The target was a MADS-box domain-containing protein from seed plants, a member of a well-known family of transcription factors. The site in question combined a helical surface with a neighbouring loop and stretch of strand, and the binder was an antibody Fv. All structures and outcomes here came from computation rather than measurement, so real binding may differ.

Target sequence: MGRGKIEIKRIEDRTNRQVTFSKRRTGLLKKAHELSILCDAQLGLIVFSSSGKMYEYSNPPSRSVFLPFTSTH

Starting design: VH: EVQLQESGPSLVKPSQTLSLTCSVTGDSINSKGLSWIRKFPGNKLEYMGYITPGGITGYHPSLKSRISITRDTSKNQHYLQLSSVTTEDTATYYCANLLLVYWGEGTLVTVSA VL: DIVLTQSPATLSVTPGDSVSLSCRASQSVYIILHWYQQKSHESPRLLIKYASTLESGIPSRFSGSGSGTDFTLSINSVETEDFGMYFCQQSYTTLQTFGGGTKLEIK

The two are predicted to dock like this:
């Protein structure tokens, strides 16, 4: 049986949406950390929840990862 | 399975350079980056430093003037050099992958006159 | 430097007991905190990664919890093979650090 195409749909259930966000945000953080360690990557990760809560990770841990974006505006 | 093995002298005199080799083997994972860790008498672990797949190194600040981590990618080997050793450098030395999942068996290095 | 403080230093228990080991970080490491076991004459063995993710091949009696600065390793029904040293480790910063360890010993 071959792998079917996955349609990306909004999760309509509020509780399921909150649980999925938490799980996927944690997985994204793990991947970002692995990328920074294994591949010599400099990166910044910023995630805002639907309620506006900010989650971040960067390597290097200084604001210099984000300064080019702020300084060009 | 990834296998790591430390090798080198078990006895080094004060003021000399400690030199260790880590040999990496295995079919499932071929790590090009590596970490060095040591365990002192009394069970204190210290992360000494790393070398990434791209050749970027990072060292513990207390060791920065004395440590060198290098590699030979054609031999799948990594090297630790620690210069000007004292008896306080007596420890079991481990190599491990960058995520510290796979560890070598460790080799005890004693610094003594 | 991120200092990891483990407590207690020693835990004496009987096989079958359930125990919890604490690790406190001097500043937030989010979930980038890992747990290792080291028995006499062996290399460290990764048990838990990213605070709560069980490493492949590790018995389910081991679990981890916490985030930020306070972390716990739990062992449900300690077995005789579990005695040894337990270390927490953070890799949130490139200067990775280890806790001082907790010795789990037979009572």
């Amino acid at each position: 049986m071959g792998r079917g195409k996955i349609e990306i749909k909004r999760i309509e259930d509020r509780t399921n949406r909150q649980v999925t966000f938490s799980k996927r945000r944690t997985g994204l953080l793990k991947k970002a950390h692995e990328l920074s360690i294994l591949c010599d990557a400099q990166l910044g990760l910023i995630v805002f929840s639907s309620s506006g809560k900010m989650y971040e990770y960067s390597n290097p841990p200084s604001r210099s990862v984000f300064l080019p974006f702020t300084s060009t505006h | 399975e990834v296998q790591l093995q430390e090798s080198g002298p078990s006895l080094v005199k004060p003021s000399q350079t400690l030199s260790l080799t880590c040999s990496v083997t295995g079919d499932s994972i071929n790590s090009k980056g590596l970490s060095w860790i040591r365990k002192f008498p009394g069970n204190k672990l210290e992360y000494m430093g790393y070398i990434t797949p791209g050749g970027i190194t990072g060292y513990h600040p207390s060791l920065k003037s004395r440590i060198s981590i290098t590699r030979d990618t054609s031999k799948n080997q990594h090297y630790l050099q620690l210069s000007s050793v004292t008896t306080e450098d007596t420890a079991t030395y481990y190599c491990a992958n960058l995520l510290l999942v796979y560890w070598g068996e460790g080799t005890l290095v004693t610094v003594s006159a | 430097d991120i200092v990891l403080t483990q407590s207690p230093a020693t835990l004496s228990v009987t096989p079958g007991d359930s125990v919890s080991l604490s690790c406190r970080a001097s500043q937030s490491v989010y979930i980038i905190l890992h747990w290792y076991q080291q028995k006499s004459h062996e290399s460290p063995r990764l048990l838990i990664k990213y605070a709560s993710t069980l490493e492949s091949g590790i018995p389910s009696r081991f679990s981890g919890s916490g985030s930020g600065t306070d972390f716990t390793l739990s062992i449900n029904s300690v077995e005789t093979e579990d005695f040894g040293m337990y270390f927490c480790q953070q890799s949130y910063t490139t200067l990775q650090t280890f806790g001082g360890g907790t010795k789990l010993e037979i009572k």

The helical part of the site comprised Thr26, Leu29, Lys30, His33, Glu34, Ile37, Leu38 and Cys39. Asp40 lay in the loop, and Glu56, Tyr57 and Asn59 in strand. Binder residues are labelled VH or VL and numbered sequentially along each chain, not by an antibody scheme; residues without a chain label belong to the target. The starting Fv had no reliably predicted position on the target, and it served as the first working design.

The first candidate combined VH P53L in CDR-H2 with VL Y50S in CDR-L2, and was predicted to be harmful. It exchanged a rigid proline for leucine and a large aromatic ring for a small polar group. Neither version docked convincingly, so no contacts could explain the decline.

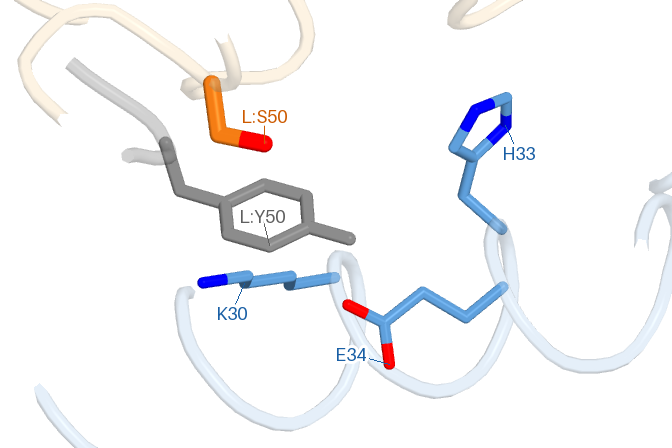
VL Y50S near Lys30, His33 and Glu34, with the old side chain in gray, the new one in orange and target residues in blue. Throughout, dashed lines are the polar contacts of just the one model drawn; the text counts only contacts that most of the models share.

With VH L99F and VL S91A, the modelled interface deteriorated. These replacements put a ring into CDR-H3 and took a hydroxyl out of CDR-L3, but the placement of the Fv stayed uncertain and the cause was unclear.

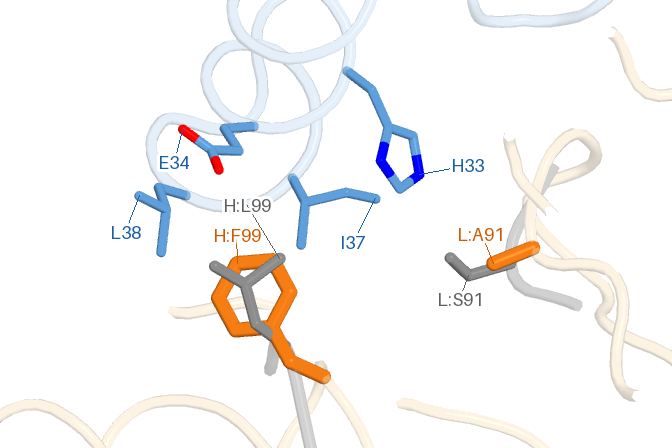
VH L99F and VL S91A with His33, Glu34, Ile37 and Leu38.

VH G54S, VH L99I and VL Y50L together were predicted to be harmful. A flexible glycine gained a side chain, a leucine became its isomer and a tyrosine lost its ring, without producing a dependable complex to interpret.

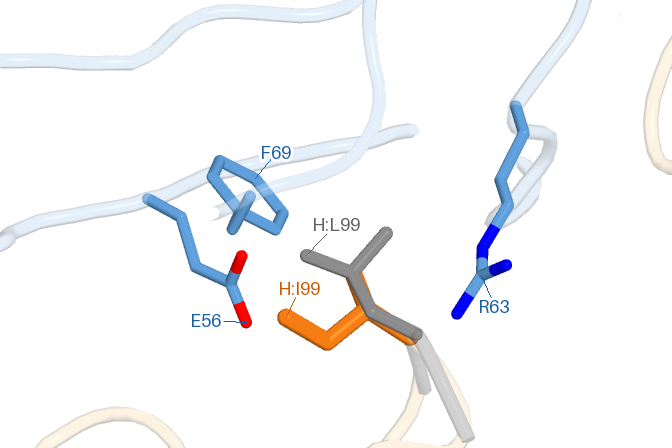
VH L99I with Glu56, Arg63 and Phe69, the old binder laid onto the new pose.

Pairing VH L99Q with VL Y50F made the modelled interface deteriorate too. One position became more polar and the other less so, and the Fv still had no settled place on the target.

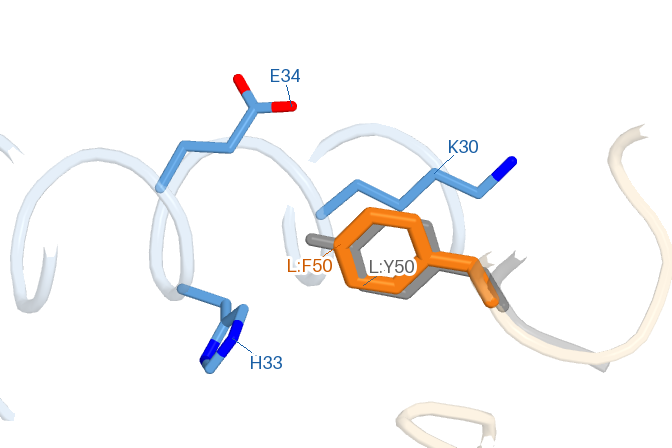
VL Y50F beside Lys30, His33 and Glu34.

VH K32G, in CDR-H1, was predicted to be harmless but brought no gain. Removing the long, positive side chain left the docking as uncertain as before, and the replacement was not kept.

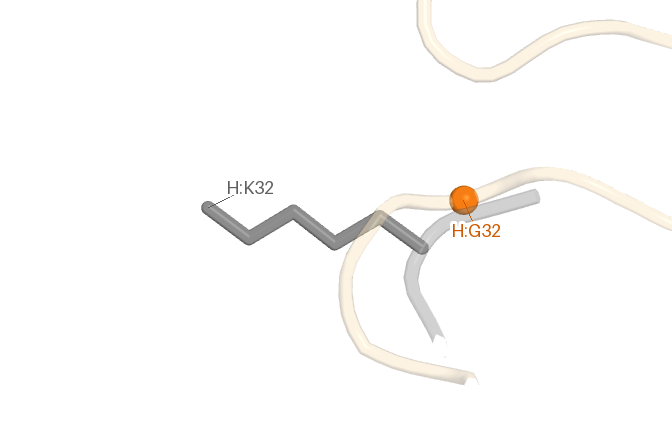
VH K32G, with no target residue close enough to be drawn.

The next candidate carried VL Y50S and VL Y92R, a combination predicted to be harmful. It gave up tyrosines in both CDR-L2 and CDR-L3, again with no trustworthy contacts to examine. The starting sequence remained the working design.

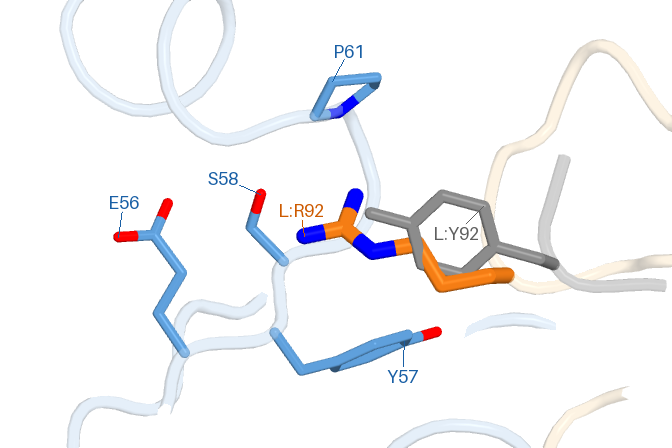
VL Y92R near Glu56, Tyr57, Ser58 and Pro61.

With VL Y30L and VL Q96Y, the modelled interface improved, and the Fv took up a well-defined position for the first time. VL Leu30, in CDR-L1, nestled against Leu29 and Tyr57, while VL Tyr96, in CDR-L3, only grazed Ile37. A leucine plausibly suited the nonpolar surface shared by the helix and strand, although the two replacements arrived together and neither could take the credit alone. Both were carried into the new working design.

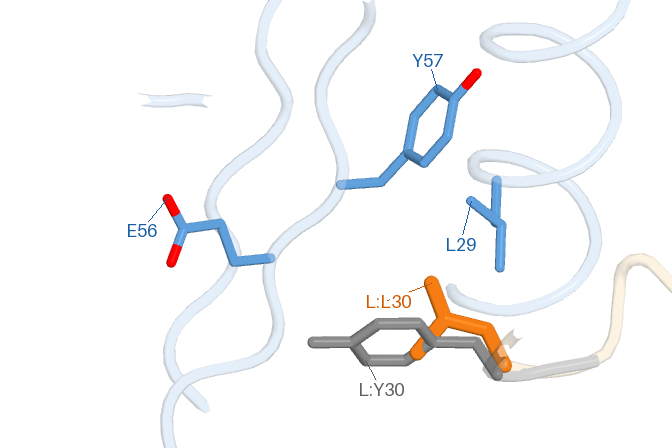
VL Y30L with Leu29, Glu56 and Tyr57.

VL Y50N alone was predicted to be very harmful. In the working design, VL Tyr50 lay against Lys30 and His33 and hydrogen-bonded to the histidine. With asparagine there, the whole complex lost its defined arrangement. Asparagine can form hydrogen bonds too, so the result suggested that the reach and broad face of the tyrosine mattered.

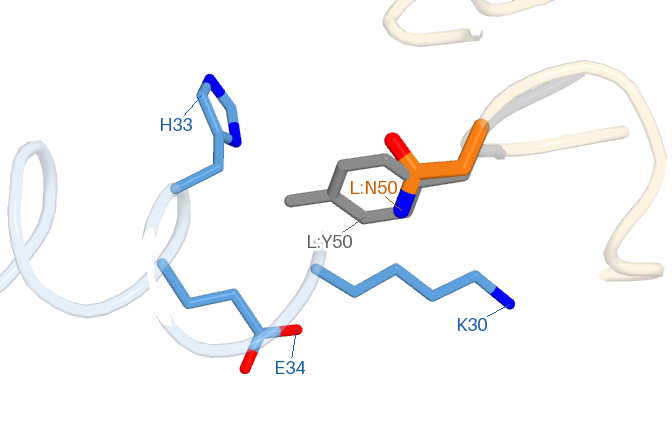
VL Y50N with Lys30, His33 and Glu34, the variant laid onto the earlier design's pose.

The modelled interface deteriorated under VH T52Q, VH L99F and VL L30V. VH Thr52 had hydrogen-bonded to Asp40; the longer glutamine still touched that residue but bonded to the backbone of Ile37 instead. The phenylalanine at VH 99 kept the leucine's contacts with Ile37 and Leu38 and added Glu34, whose charge is a poor match for a nonpolar ring. The shorter valine at VL 30 held on to Leu29 but no longer reached Tyr57. Any of these could have contributed, and none was kept.

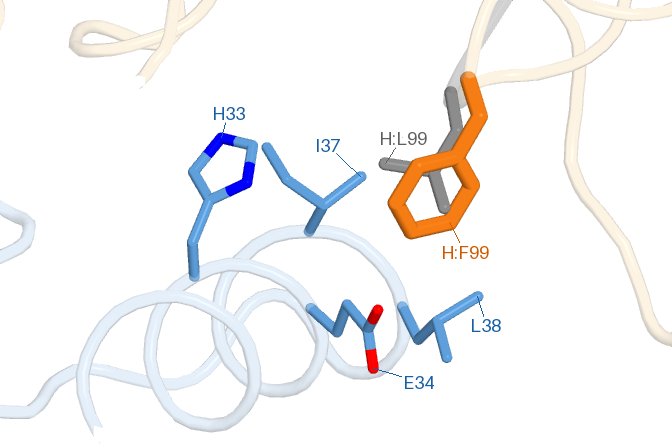
VH L99F among His33, Glu34, Ile37 and Leu38.

VH I56R, in CDR-H2, was predicted to be helpful. The isoleucine had rested against Asp40, offering only hydrocarbon to a negatively charged group. Arginine formed a salt bridge with it. Because this replacement came alone, the gain could be assigned to it, most likely through that pairing of opposite charges. It joined the working design.

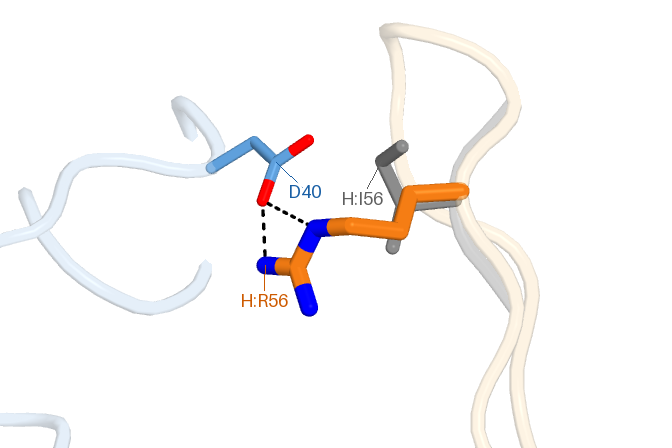
VH I56R next to Asp40.

A candidate with VH L98I, VH L99I and VL I32L made the modelled interface deteriorate sharply. Both CDR-H3 positions kept their partners, Ile37 for VH 98 and Ile37 and Leu38 for VH 99. The leucine at VL 32 added Leu29 to the existing contacts with His33 and Tyr57. The Fv also shifted, bringing the backbone of VH Gly54 into a hydrogen bond with Asp40 and VL Ile31 against Thr26. These contacts did not explain the loss. Leucine and isoleucine branch at different points, so the new shapes may have fitted less comfortably even while touching more of the target.

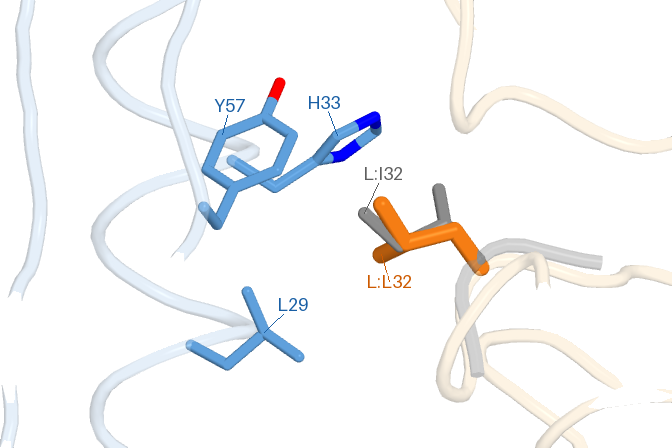
VL I32L with Leu29, His33 and Tyr57.

VH P53V, VH G54T and VL T53D were together predicted to be helpful. VH Pro53 had only skimmed Leu38 and Asp40, whereas valine sat against the nonpolar Leu38 and Cys39. VH Gly54 had hardly met Asp40, whereas threonine both touched it and hydrogen-bonded to it. In CDR-L2, the hydrogen bond from VL Thr53 to Lys30 gave way to a salt bridge from aspartate. Each new side chain suited its neighbours chemically, though their separate shares were unknown. All three entered the working design.

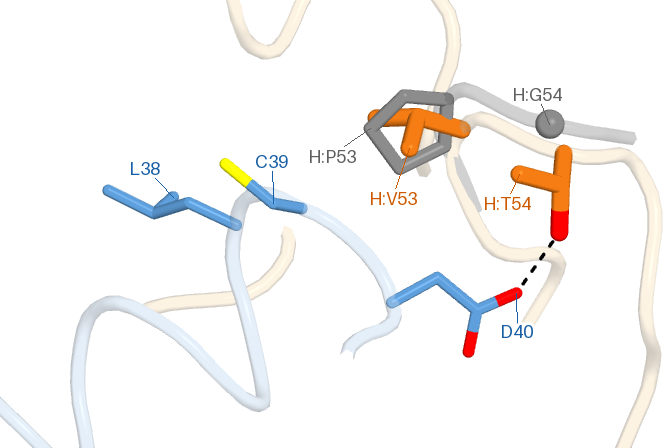
VH P53V and VH G54T with Leu38, Cys39 and Asp40.

With VL Y50W, the modelled interface deteriorated. Tryptophan still covered Lys30 and His33, but the hydrogen bond to His33 disappeared, and VL Ile31 lost its contact with Lys30. This was a milder setback than asparagine had caused. Together the two results suggested that an aromatic face helped to hold the Fv in place, and that tyrosine's particular size and hydroxyl completed the fit.

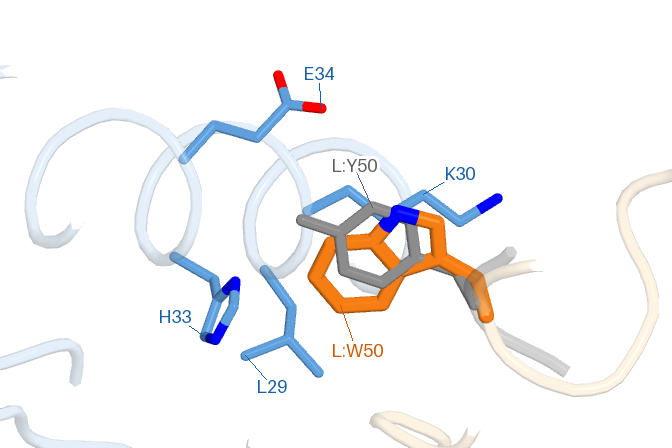
VL Y50W with Leu29, Lys30, His33 and Glu34.

The CDR-L1 replacement VL I31N was predicted to be harmful. Isoleucine had leaned on Leu29 and Lys30, while asparagine merely brushed Thr26 and Leu29. VL Lys49 also ended up near Lys30, placing two positive charges close together. Lost nonpolar packing and this repulsion were both plausible causes, and the isoleucine stayed.

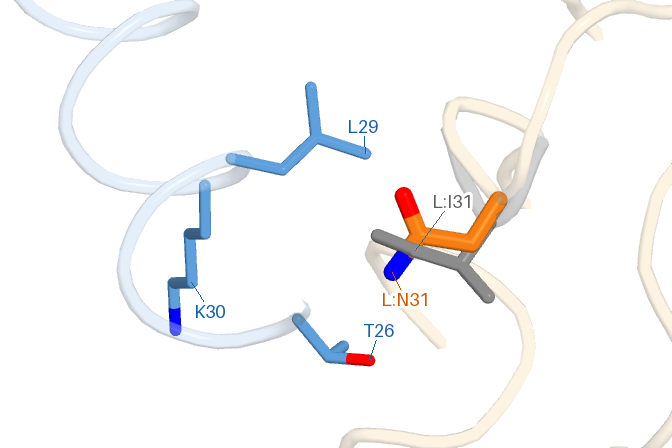
VL I31N near Thr26, Leu29 and Lys30.

VH N30S, VH T52S and VL E55M left the modelled interface essentially unchanged. Neither VH 30 nor VL 55 made lasting contact with the target before or after. Serine at VH 52 preserved threonine's contact and hydrogen bond with Asp40, suggesting that a short side chain with a hydroxyl was enough there. With nothing gained, the working design stayed as it was.

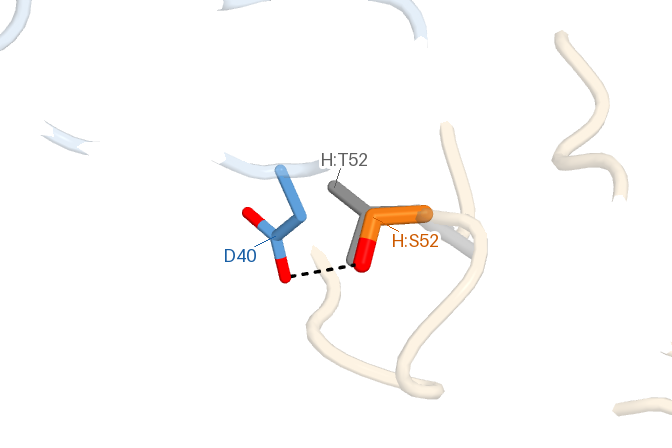
VH T52S beside Asp40.

The combination of VH L99W, VL Y50S and VL T94V was predicted to be severely harmful. The Fv no longer docked reliably, so the packing of VH Leu99 on Ile37 and Leu38, the hold of VL Tyr50 on Lys30 and His33, and the light touch of VL Thr94 on Asn59 had no clear counterparts. Shrinking VL Tyr50 echoed the asparagine result, but the bulky tryptophan or the valine could also have played a part.

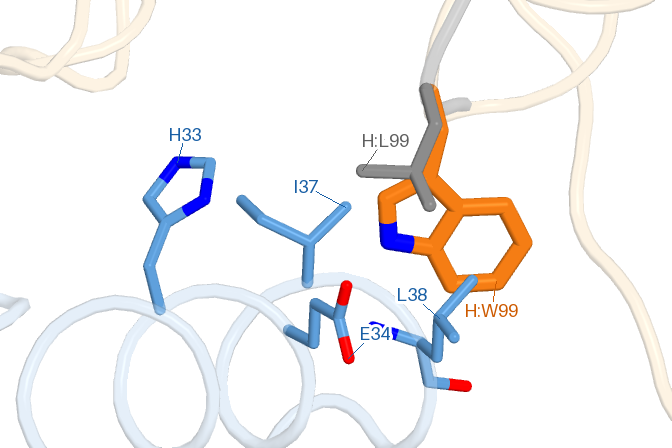
VH L99W with His33, Glu34, Ile37 and Leu38, the variant laid onto the earlier design's pose.

On its own, VL L30W made the modelled interface deteriorate greatly. Leucine had spanned Leu29 and Tyr57; tryptophan kept Leu29 but met Tyr55 in place of Tyr57. Valine had also missed Tyr57, and the original tyrosine belonged to designs that never docked clearly. The position therefore seemed to favour a medium-sized aliphatic side chain, long enough to reach the strand and compact enough to fit.

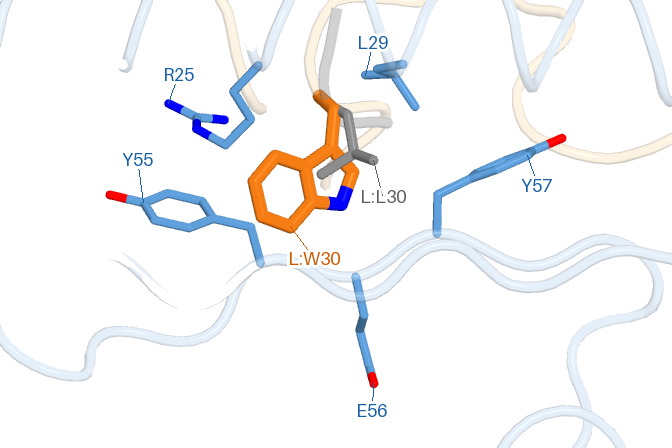
VL L30W with Arg25, Leu29, Tyr55, Glu56 and Tyr57.

For VL I31W, VL S91Q and VL T94L, the prediction was again strongly harmful. Tryptophan at VL 31 touched Thr26 and Leu29 rather than Leu29 and Lys30. VL Ser91 had hydrogen-bonded to His33 through both its backbone and its side chain; glutamine kept the backbone bond but otherwise just pressed against the histidine. Leucine at VL 94 made firmer contact with Asn59, while VL Leu30 came away from Leu29. Three larger side chains may have crowded the light chain out of its fit, though the blame could not be divided among them.

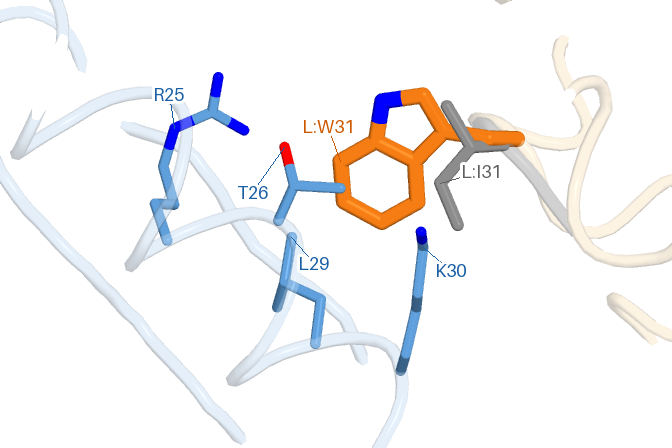
VL I31W with Arg25, Thr26, Leu29 and Lys30.

The best design overall carried VH P53V, G54T and I56R together with VL Y30L, T53D and Q96Y. Its modelled interface was confidently placed and far better than that of the starting Fv.

Final design: VH: EVQLQESGPSLVKPSQTLSLTCSVTGDSINSKGLSWIRKFPGNKLEYMGYITVTGRTGYHPSLKSRISITRDTSKNQHYLQLSSVTTEDTATYYCANLLLVYWGEGTLVTVSA VL: DIVLTQSPATLSVTPGDSVSLSCRASQSVLIILHWYQQKSHESPRLLIKYASDLESGIPSRFSGSGSGTDFTLSINSVETEDFGMYFCQQSYTTLYTFGGGTKLEIK

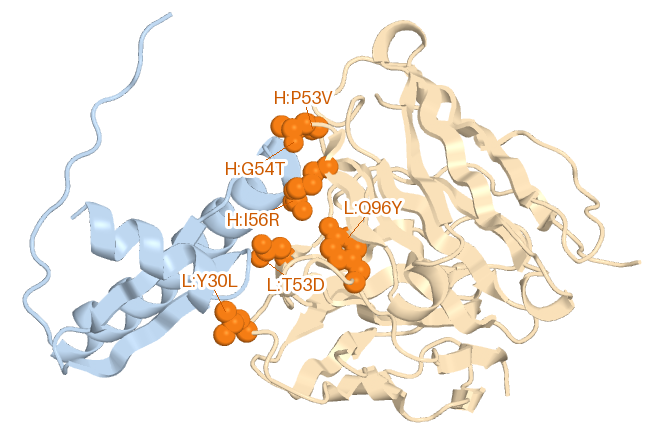
The whole final complex, with the target in pale blue, the binder in pale orange and side chains that differ from the start as orange spheres.

Taken together, the predictions favoured a binder that met both of the site's charges, Asp40 and Lys30, with complementary groups. Asp40 was best served by a positive side chain at VH 56, flanked by short hydroxyl-bearing ones at VH 52 and VH 54. Lys30 paired with an aspartate at VL 53. His33 called for tyrosine at VL 50, supplying both a ring and a hydrogen bond, and was further held by the small, polar VL Ser91.

The nonpolar surfaces favoured moderately sized aliphatic residues: VH Val53 on Leu38 and Cys39, VH Leu99 on Ile37 and Leu38, VL Leu30 between Leu29 and Tyr57, and VL Ile31 on Leu29 and Lys30. VL Ile32 covered His33 and Tyr57, and VL Tyr92 added a ring against Tyr57. The predictions argued against tryptophan at VL 30 or VL 50, asparagine at VL 31 or VL 50, and probably any positive charge drawn close to Lys30. They also gave no reason to seek extra contacts for their own sake, since even a set of swaps between leucine and isoleucine touched more of the target and fared much worse.